Student: The target is a TfoX N-terminal domain-containing protein from Euzebya.

Target sequence: MGEKGARLTADATARAEQLVEEWQPLGPVTSKKMFGGHGIFHDGSMFGMVDSKADVFLKARGEDSRVFEDAGSTKHGRMPYWSVPPTVADDEALLREWAQHAIDGIDR

Starting minibinder: SDIEEYLDYIEYVIKKHPDVDPELKAKLIKLANKVKDILYSEDFDEDTYEKFFNIGFRLSDALDEFLEEVEKNQ

Co-folded model of the target and the binder:
Amino acid sequence: MGEKGARLTADATARAEQLVEEWQPLGPVTSKKMFGGHGIFHDGSMFGMVDSKADVFLKARGEDSRVFEDAGSTKHGRMPYWSVPPTVADDEALLREWAQHAIDGIDR
Amino acid sequence: SDIEEYLDYIEYVIKKHPDVDPELKAKLIKLANKVKDILYSEDFDEDTYEKFFNIGFRLSDALDEFLEEVEKNQ
């Protein structure tokens, strides 16, 4: 798995770079490597994540997680990060709306 | 899990490259062990959660540094 493990992280990097570019209208969005994937930040606060398989997760706590649960999303382990369903993840405008909601709830 | 697969990859990389600077190897092992400790902990709160991500960023940096040294030795 040594050299071949890098192939999965390349997909995650490409996805993270894409989201950072597409999400600039939401404010200063940046990314940083983590666990073979990337954490996604707005103005220095993490609100999203791309895992090593290039799957997108968004932060949601308490009542904010309900929209994810209703959509059939799953929580990333014991962390308040929820998978984005494929129909949302594949729709740039809709994903940006979900990302904006995650940003709005960062401190909740 | 995705994180456990990442930790397995780190163990593999360390074993594959025994000639890398022992200090880089030790740093990588130490950070990987911290991740394991938190991953198997039943105690999660705001501080533990944030520390877990911070260790994750540091682990990724340490792995990059290790692999850069591997590249220099080739």

Tutor: All structures and binding outcomes discussed here come from computational prediction, not measurement.

Student: What does I3L+Y6L+E46K+F57E do to the binder?

Tutor: Ile3 and Tyr6 both touch target Phe35, Glu46 forms a salt bridge with target Arg61, and Phe57 rests against target Lys32, Lys33, Met34 and Phe41. The design underperforms badly in silico and cannot be placed reliably on the target. Putting a carboxylate on a largely hydrophobic patch and a lysine beside an arginine could both be costly.

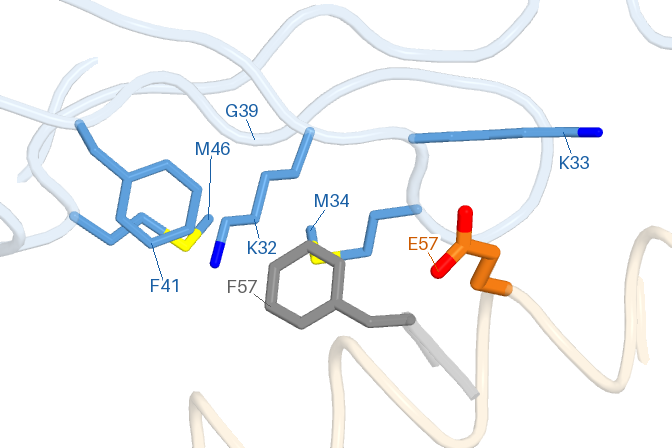
F57E near target Lys32, Met34 and Phe41, with the old side chain gray, the new one orange and the target's residues blue. Here and below, any dashes link polar atoms that lie close in one sampled model; the description keeps to bonds found in a majority of the models.

Student: What about E46D+S60T, again from the start?

Tutor: Glu46 pairs with target Arg61, while Ser60 touches target Lys33 and hydrogen-bonds to the Phe35 backbone. The calculation favors this pair, making it the current lead. Asp46 only grazes Arg61, but Thr60 keeps the hydrogen bond and also reaches target Met34. Its extra methyl may improve the fit.

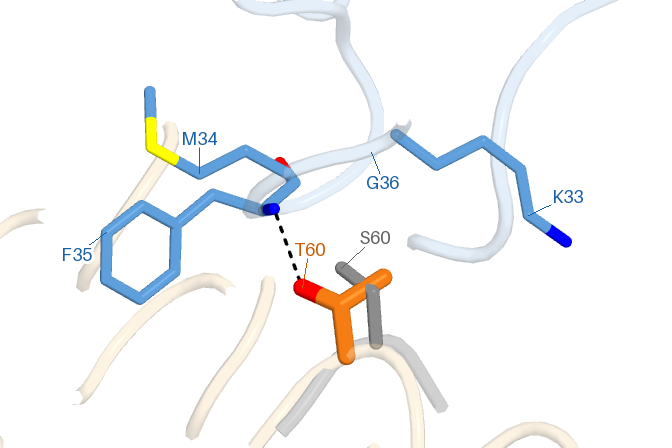
S60T beside target Lys33, Met34 and Phe35.

Student: And adding D2T+V35A+L39K+Y49M?

Tutor: Asp2 sits near the like-charged target Asp51, Val35 touches target Phe35, and Leu39 has a backbone hydrogen bond with target Arg78. Tyr49 hydrogen-bonds to target Lys59 and lies against Pro80 and Tyr81. This is a predicted gain, and all four changes enter the current lead.

Thr2 meets target Asp51 and Lys53 without the repulsion, and flexible binder Met49 fits against target Met79, Pro80 and Tyr81. Either could help. Ala35 still touches target Phe35, now joined by binder Leu59, while Lys39 has no lasting contact. Asp46 gains a salt bridge to target Arg61, though Asp64 loses one to target Lys33 and Thr60 loses its hydrogen bond and Met34 contact.

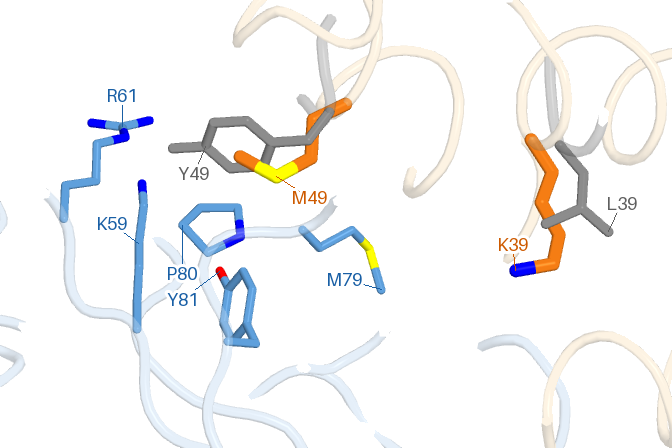
Y49M and L39K, with target Lys59, Met79, Pro80 and Tyr81.

Student: How does D46H+F57W fare?

Tutor: Asp46 has that bridge to target Arg61, and Phe57 covers target Lys32, Met34 and Phe41. The result is a predicted loss. His46 only skims Arg61, while Trp57 keeps the same neighbors. The missing charge pair or an awkward fit of the larger ring could be responsible.

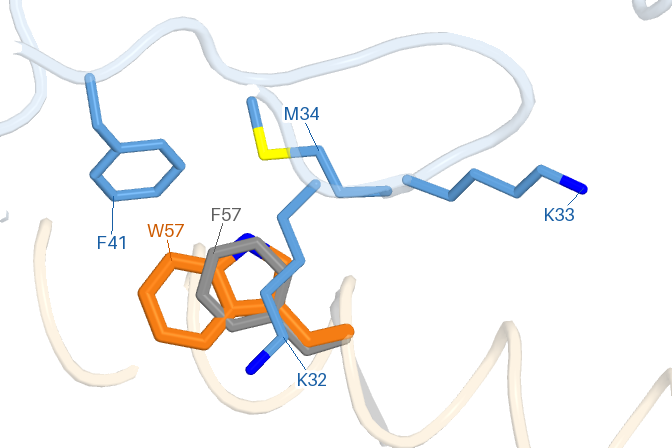
F57W against target Lys32, Met34 and Phe41.

Student: What of T2D+I3H+Y6V+L7F, in the first helix?

Tutor: Thr2 meets target Asp51 and Lys53. Ile3 touches target Phe35 and His76, Tyr6 touches Phe35 and Gly36, and Leu7 brushes Phe35. The calculation strongly disfavors the set. His3, Val6 and Phe7 all contact Phe35, but the His76 and Gly36 contacts go. Asp2 hydrogen-bonds to target Ser52 yet again faces Asp51. Repulsion and a poorer fit around Phe35 may outweigh the added bonds.

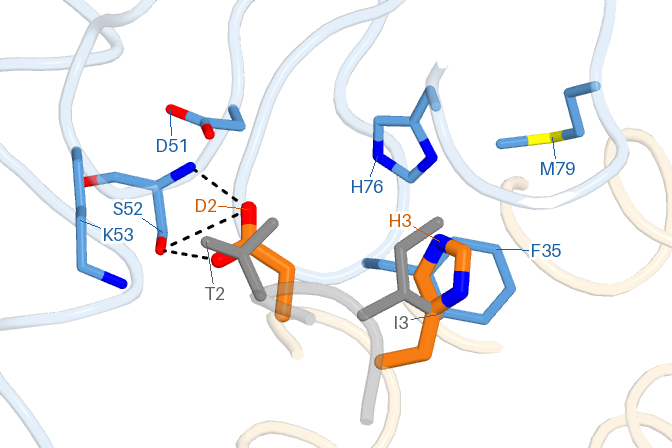
T2D and I3H near target Phe35, Asp51, Ser52 and His76.

Student: Where does G56S+F57L land?

Tutor: Gly56 lies lightly against target Lys33, Met34 and Phe35, beside Phe57 on its Lys32, Met34 and Phe41 patch. The predicted loss is large. Ser56 adds a hydrogen bond to the target Phe35 backbone, but Leu57 leaves the patch and merely brushes Lys33, and binder Phe53 loses target Tyr81. Leucine may be too short, or serine may crowd a close approach that glycine allows.

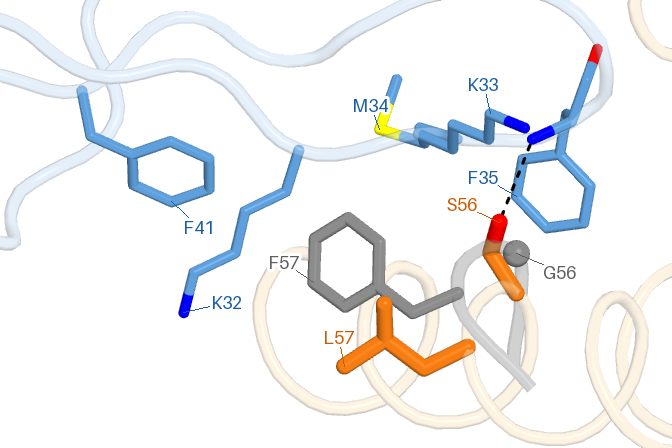
F57L and G56S beside target Lys32, Met34, Phe35 and Phe41.

Student: What happens with E5D+E42K+F53Q+T60V?

Tutor: Glu5 pairs with target Lys53, Glu42 has a backbone hydrogen bond with target Arg78, and Thr60 touches target Lys33. Phe53 nestles among target Met34, Met46, Met49, Met79 and Tyr81. This design falls far behind in silico, with no dependable placement. I suspect the polar glutamine in that methionine-rich pocket, though the other changes may contribute.

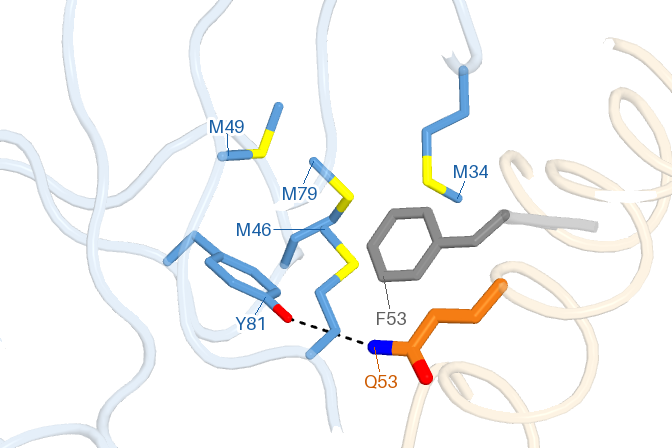
F53Q among target Met34, Met46, Met49, Met79 and Tyr81.

Student: And Y9H+D46I?

Tutor: Tyr9 touches target Met1, and Asp46 pairs with target Arg61. The prediction is essentially unchanged, so the current lead stays. His9 has no persistent contact, and Ile46 lies against Arg61 without a charge pair. Neither original contact seems essential, which shifts suspicion toward Trp57 in the earlier design.

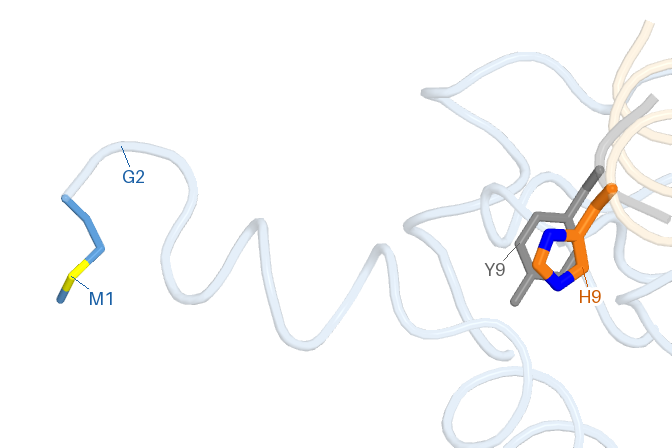
Y9H near target Met1 and Gly2.

Student: What does Y9I+K39Y+F53Y+F57Y give?

Tutor: Tyr9 touches target Met1, Lys39 has no regular partner, and Phe53 and Phe57 occupy their hydrophobic sites around target Met34. The design underperforms in silico. Ile9 keeps Met1, and Tyr39 grazes the target's Arg78 loop. Tyr53 gains target Phe41 but loses Met49, Met79 and Tyr81, while Tyr57 retains only target Lys32. The added hydroxyls probably suit these nonpolar sites poorly.

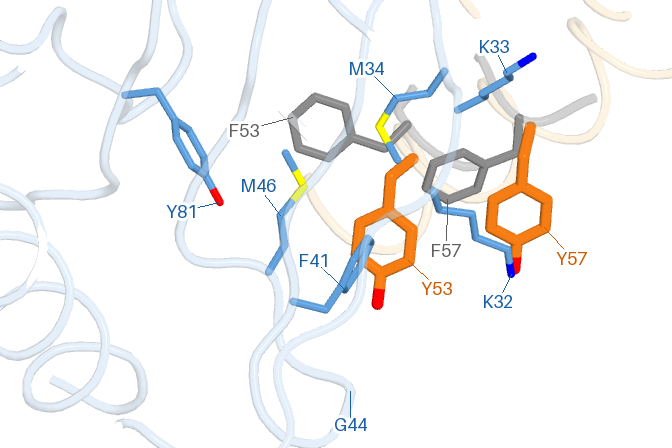
F53Y and F57Y with target Lys32, Met34, Phe41, Met46 and Tyr81.

Student: How about I3L+L59E?

Tutor: Both Ile3 and Leu59 lean on target Phe35, and Ile3 also reaches His76. The calculation disfavors the pair. Leu3 keeps Phe35 but loses His76, and Glu59 hardly meets the ring. Polar contacts return at binder Lys39, Thr60 and Asp64, but apparently cannot make up for less hydrophobic cover.

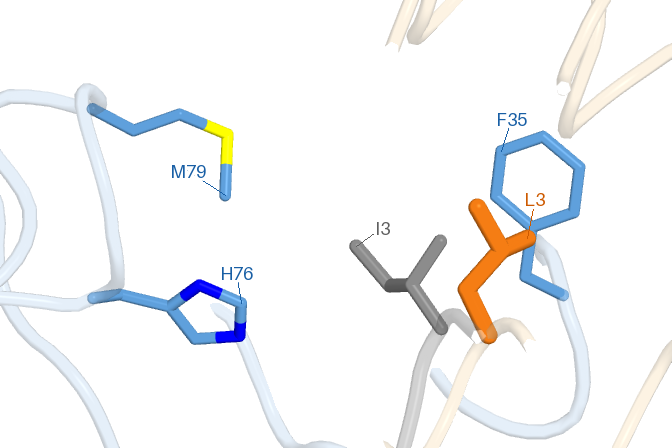
I3L near target Phe35, His76 and Met79.

Student: And T2A+F52M?

Tutor: Thr2 contacts target Asp51 and Lys53, while Phe52 touches target Phe35 and Met79. A predicted loss follows. Ala2 makes only glancing contacts, and Met52 keeps Phe35 without Met79. Both changes give up contact, so either could account for it.

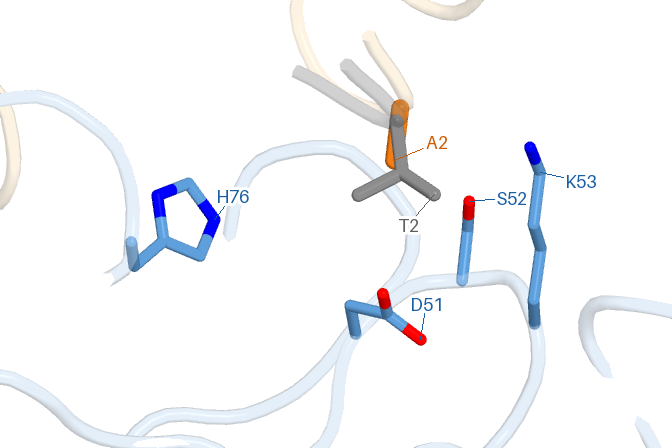
T2A near target Asp51, Ser52 and Lys53.

Student: What comes of I10V+I55A?

Tutor: Neither isoleucine has a sustained contact with the target. The design outperforms in silico and becomes the current lead. Val10 and Ala55 stay off the target too, but Thr60 regains target Met34 and its bond to the Phe35 backbone, and Lys39 gains a backbone hydrogen bond with target Arg78. Smaller side chains may let the helices settle differently, though similar bonds appear in losing designs and do not fully explain the gain.

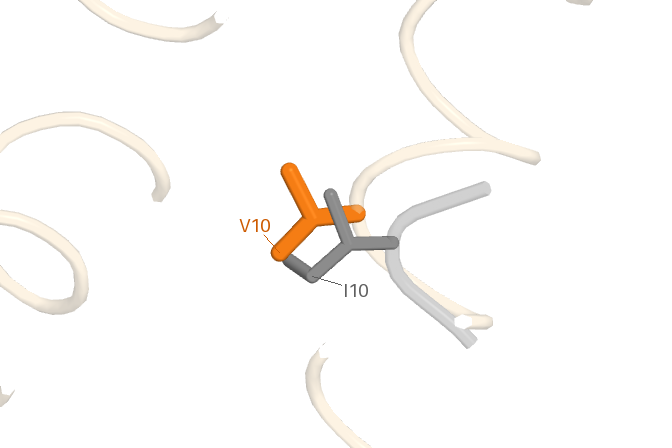
I10V, with no target residue close enough to be drawn.

Student: What about Y9E+K39L+Y40N+T60D on that background?

Tutor: Tyr9 touches target Met1, Lys39 has its backbone bond with target Arg78, and Tyr40 brushes Arg78. Thr60 sits against target Lys33 and Met34, bonded to the Phe35 backbone. This set is heavily disfavored by the calculation. The Arg78 contacts persist, but Glu9 loses Met1 and binder Met49 loses target Tyr81. Asp60 hydrogen-bonds to the backbone of target Met34, Phe35 and Gly36, yet stripping water from its charge may cost more than those bonds repay.

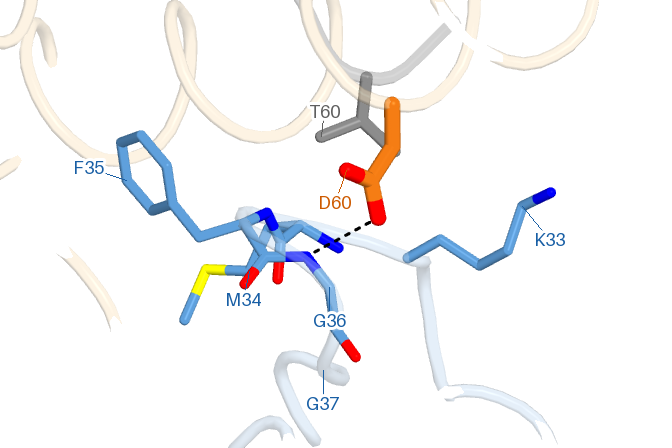
T60D beside target Lys33, Met34, Phe35 and Gly36.

Student: How does S41G+K72A do?

Tutor: Ser41, in a binder loop, has a backbone hydrogen bond with target Arg78, while Lys72 makes no steady contact. The pair brings a predicted loss. Gly41 only grazes Arg78, and Ala72 remains off the target. Glycine may loosen the loop.

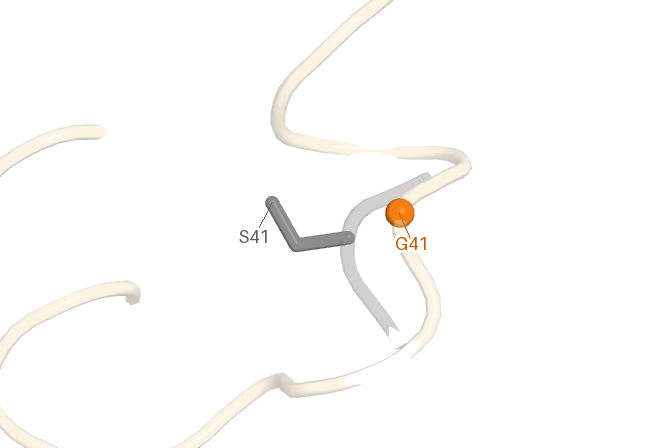
S41G, with no target residue near enough to be drawn.

Student: And E23K+S41G?

Tutor: Glu23 has no regular target partner, and Ser41 has that bond with target Arg78. The design underperforms in silico. Lys23 finds no partner either, and Gly41 keeps the bond this time, so the contacts do not explain the loss.

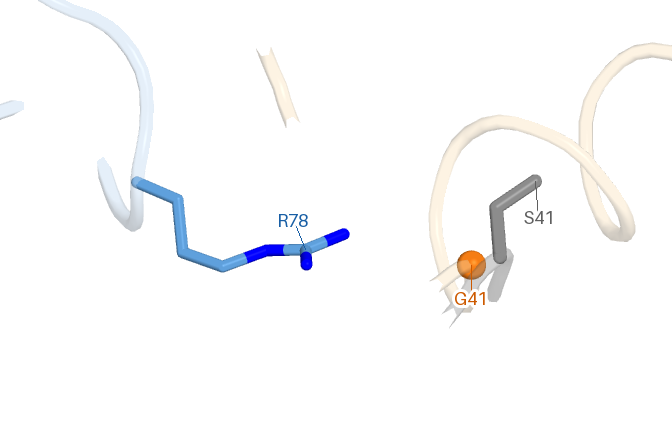
S41G beside target Arg78.

Student: What about Y40N+S41G?

Tutor: Tyr40 brushes target Arg78, next to the bond at Ser41. The calculation disfavors this pair as well. Asn40 still brushes Arg78 and Gly41 keeps the bond. Glycine is the common thread, and its flexibility could be costly even when the bond survives.

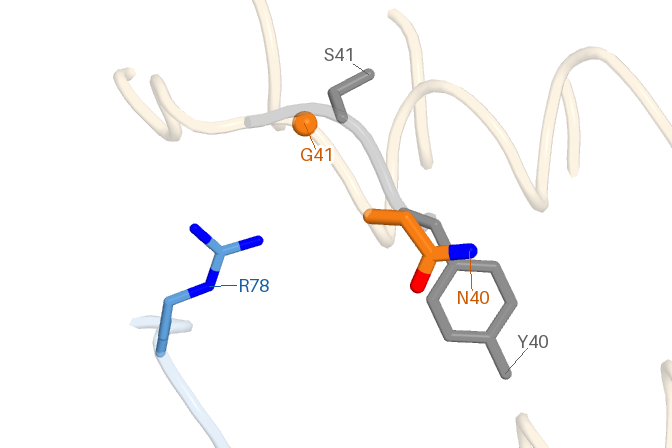
S41G and Y40N beside target Arg78.

Student: And Y40N+K72A?

Tutor: Tyr40 lightly meets target Arg78, and Lys72 is off the interface. The design is about level with the current lead in silico and is not adopted. Asn40 and Ala72 behave like their predecessors, and binder Glu42 gains a backbone bond with Arg78. Since these changes are tolerated together, S41G is the likely cause of the losses when each accompanies it.

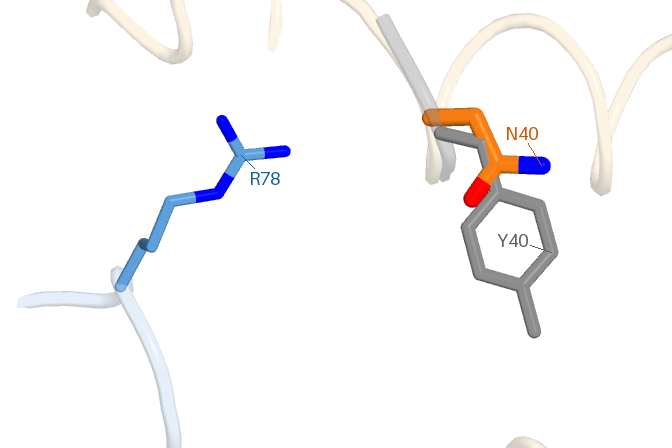
Y40N near target Arg78.

Student: What does Y9K+Y40N+F66Y+N73A do?

Tutor: Tyr9 touches target Met1, Tyr40 skims target Arg78, and Phe66 and Asn73 have no lasting target contact. The calculation shows no real difference, and the current lead stays. Lys9 keeps Met1, Asn40 still skims Arg78, and Tyr66 and Ala73 remain off the target. These peripheral positions appear forgiving.

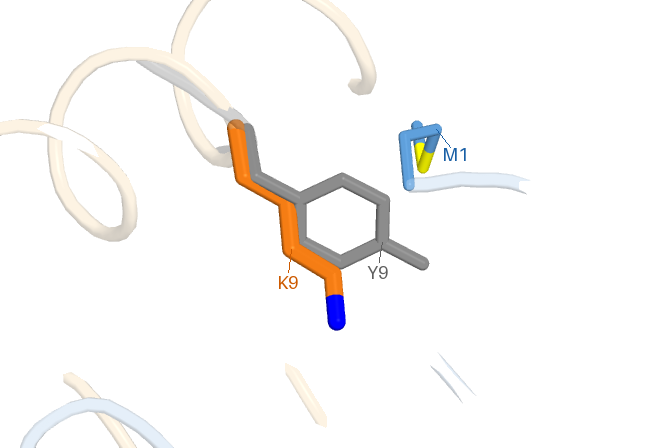
Y9K beside target Met1.

Student: Which design is best overall?

Tutor: The one carrying D2T+I10V+V35A+L39K+E46D+Y49M+I55A+S60T. It shows a large predicted gain over the start, and its modelled interface is confident.

Final sequence: STIEEYLDYVEYVIKKHPDVDPELKAKLIKLANKAKDIKYSEDFDDDTMEKFFNAGFRLTDALDEFLEEVEKNQ

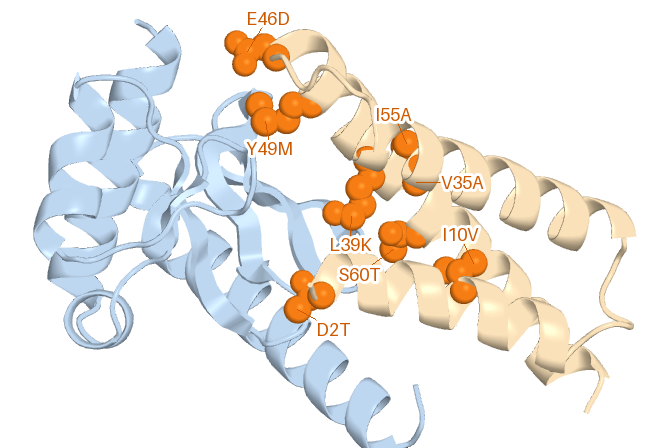
The whole final complex, with the target pale blue, the binder pale orange and side chains that differ from the start as orange spheres.

Student: So what does this target want from a binder?

Tutor: The predictions favor a close hydrophobic fit, although changes come in groups and individual credit is inferred. Keep binder Phe53 in the target's methionine-rich pocket and Phe57 against target Lys32, Met34 and Phe41. Surround target Phe35 with binder Ile3, Tyr6, Ala35, Phe52 and Leu59, and lay binder Met49 against target Met79, Pro80 and Tyr81.

They also favor neutral threonine at binder position 2, near target Asp51, and at 60, where it bonds to the target backbone. Serine suits loop position 41 beside target Arg78, and the smaller Val10 and Ala55 do well together away from the interface. Binder positions 9, 40 and 46 allow some variety.

The calculations argue against polar or resized replacements for Phe53 and Phe57, acidic residues at 2, 59 or 60, glycine at 41, and trading hydrophobic contact for extra hydrogen bonds.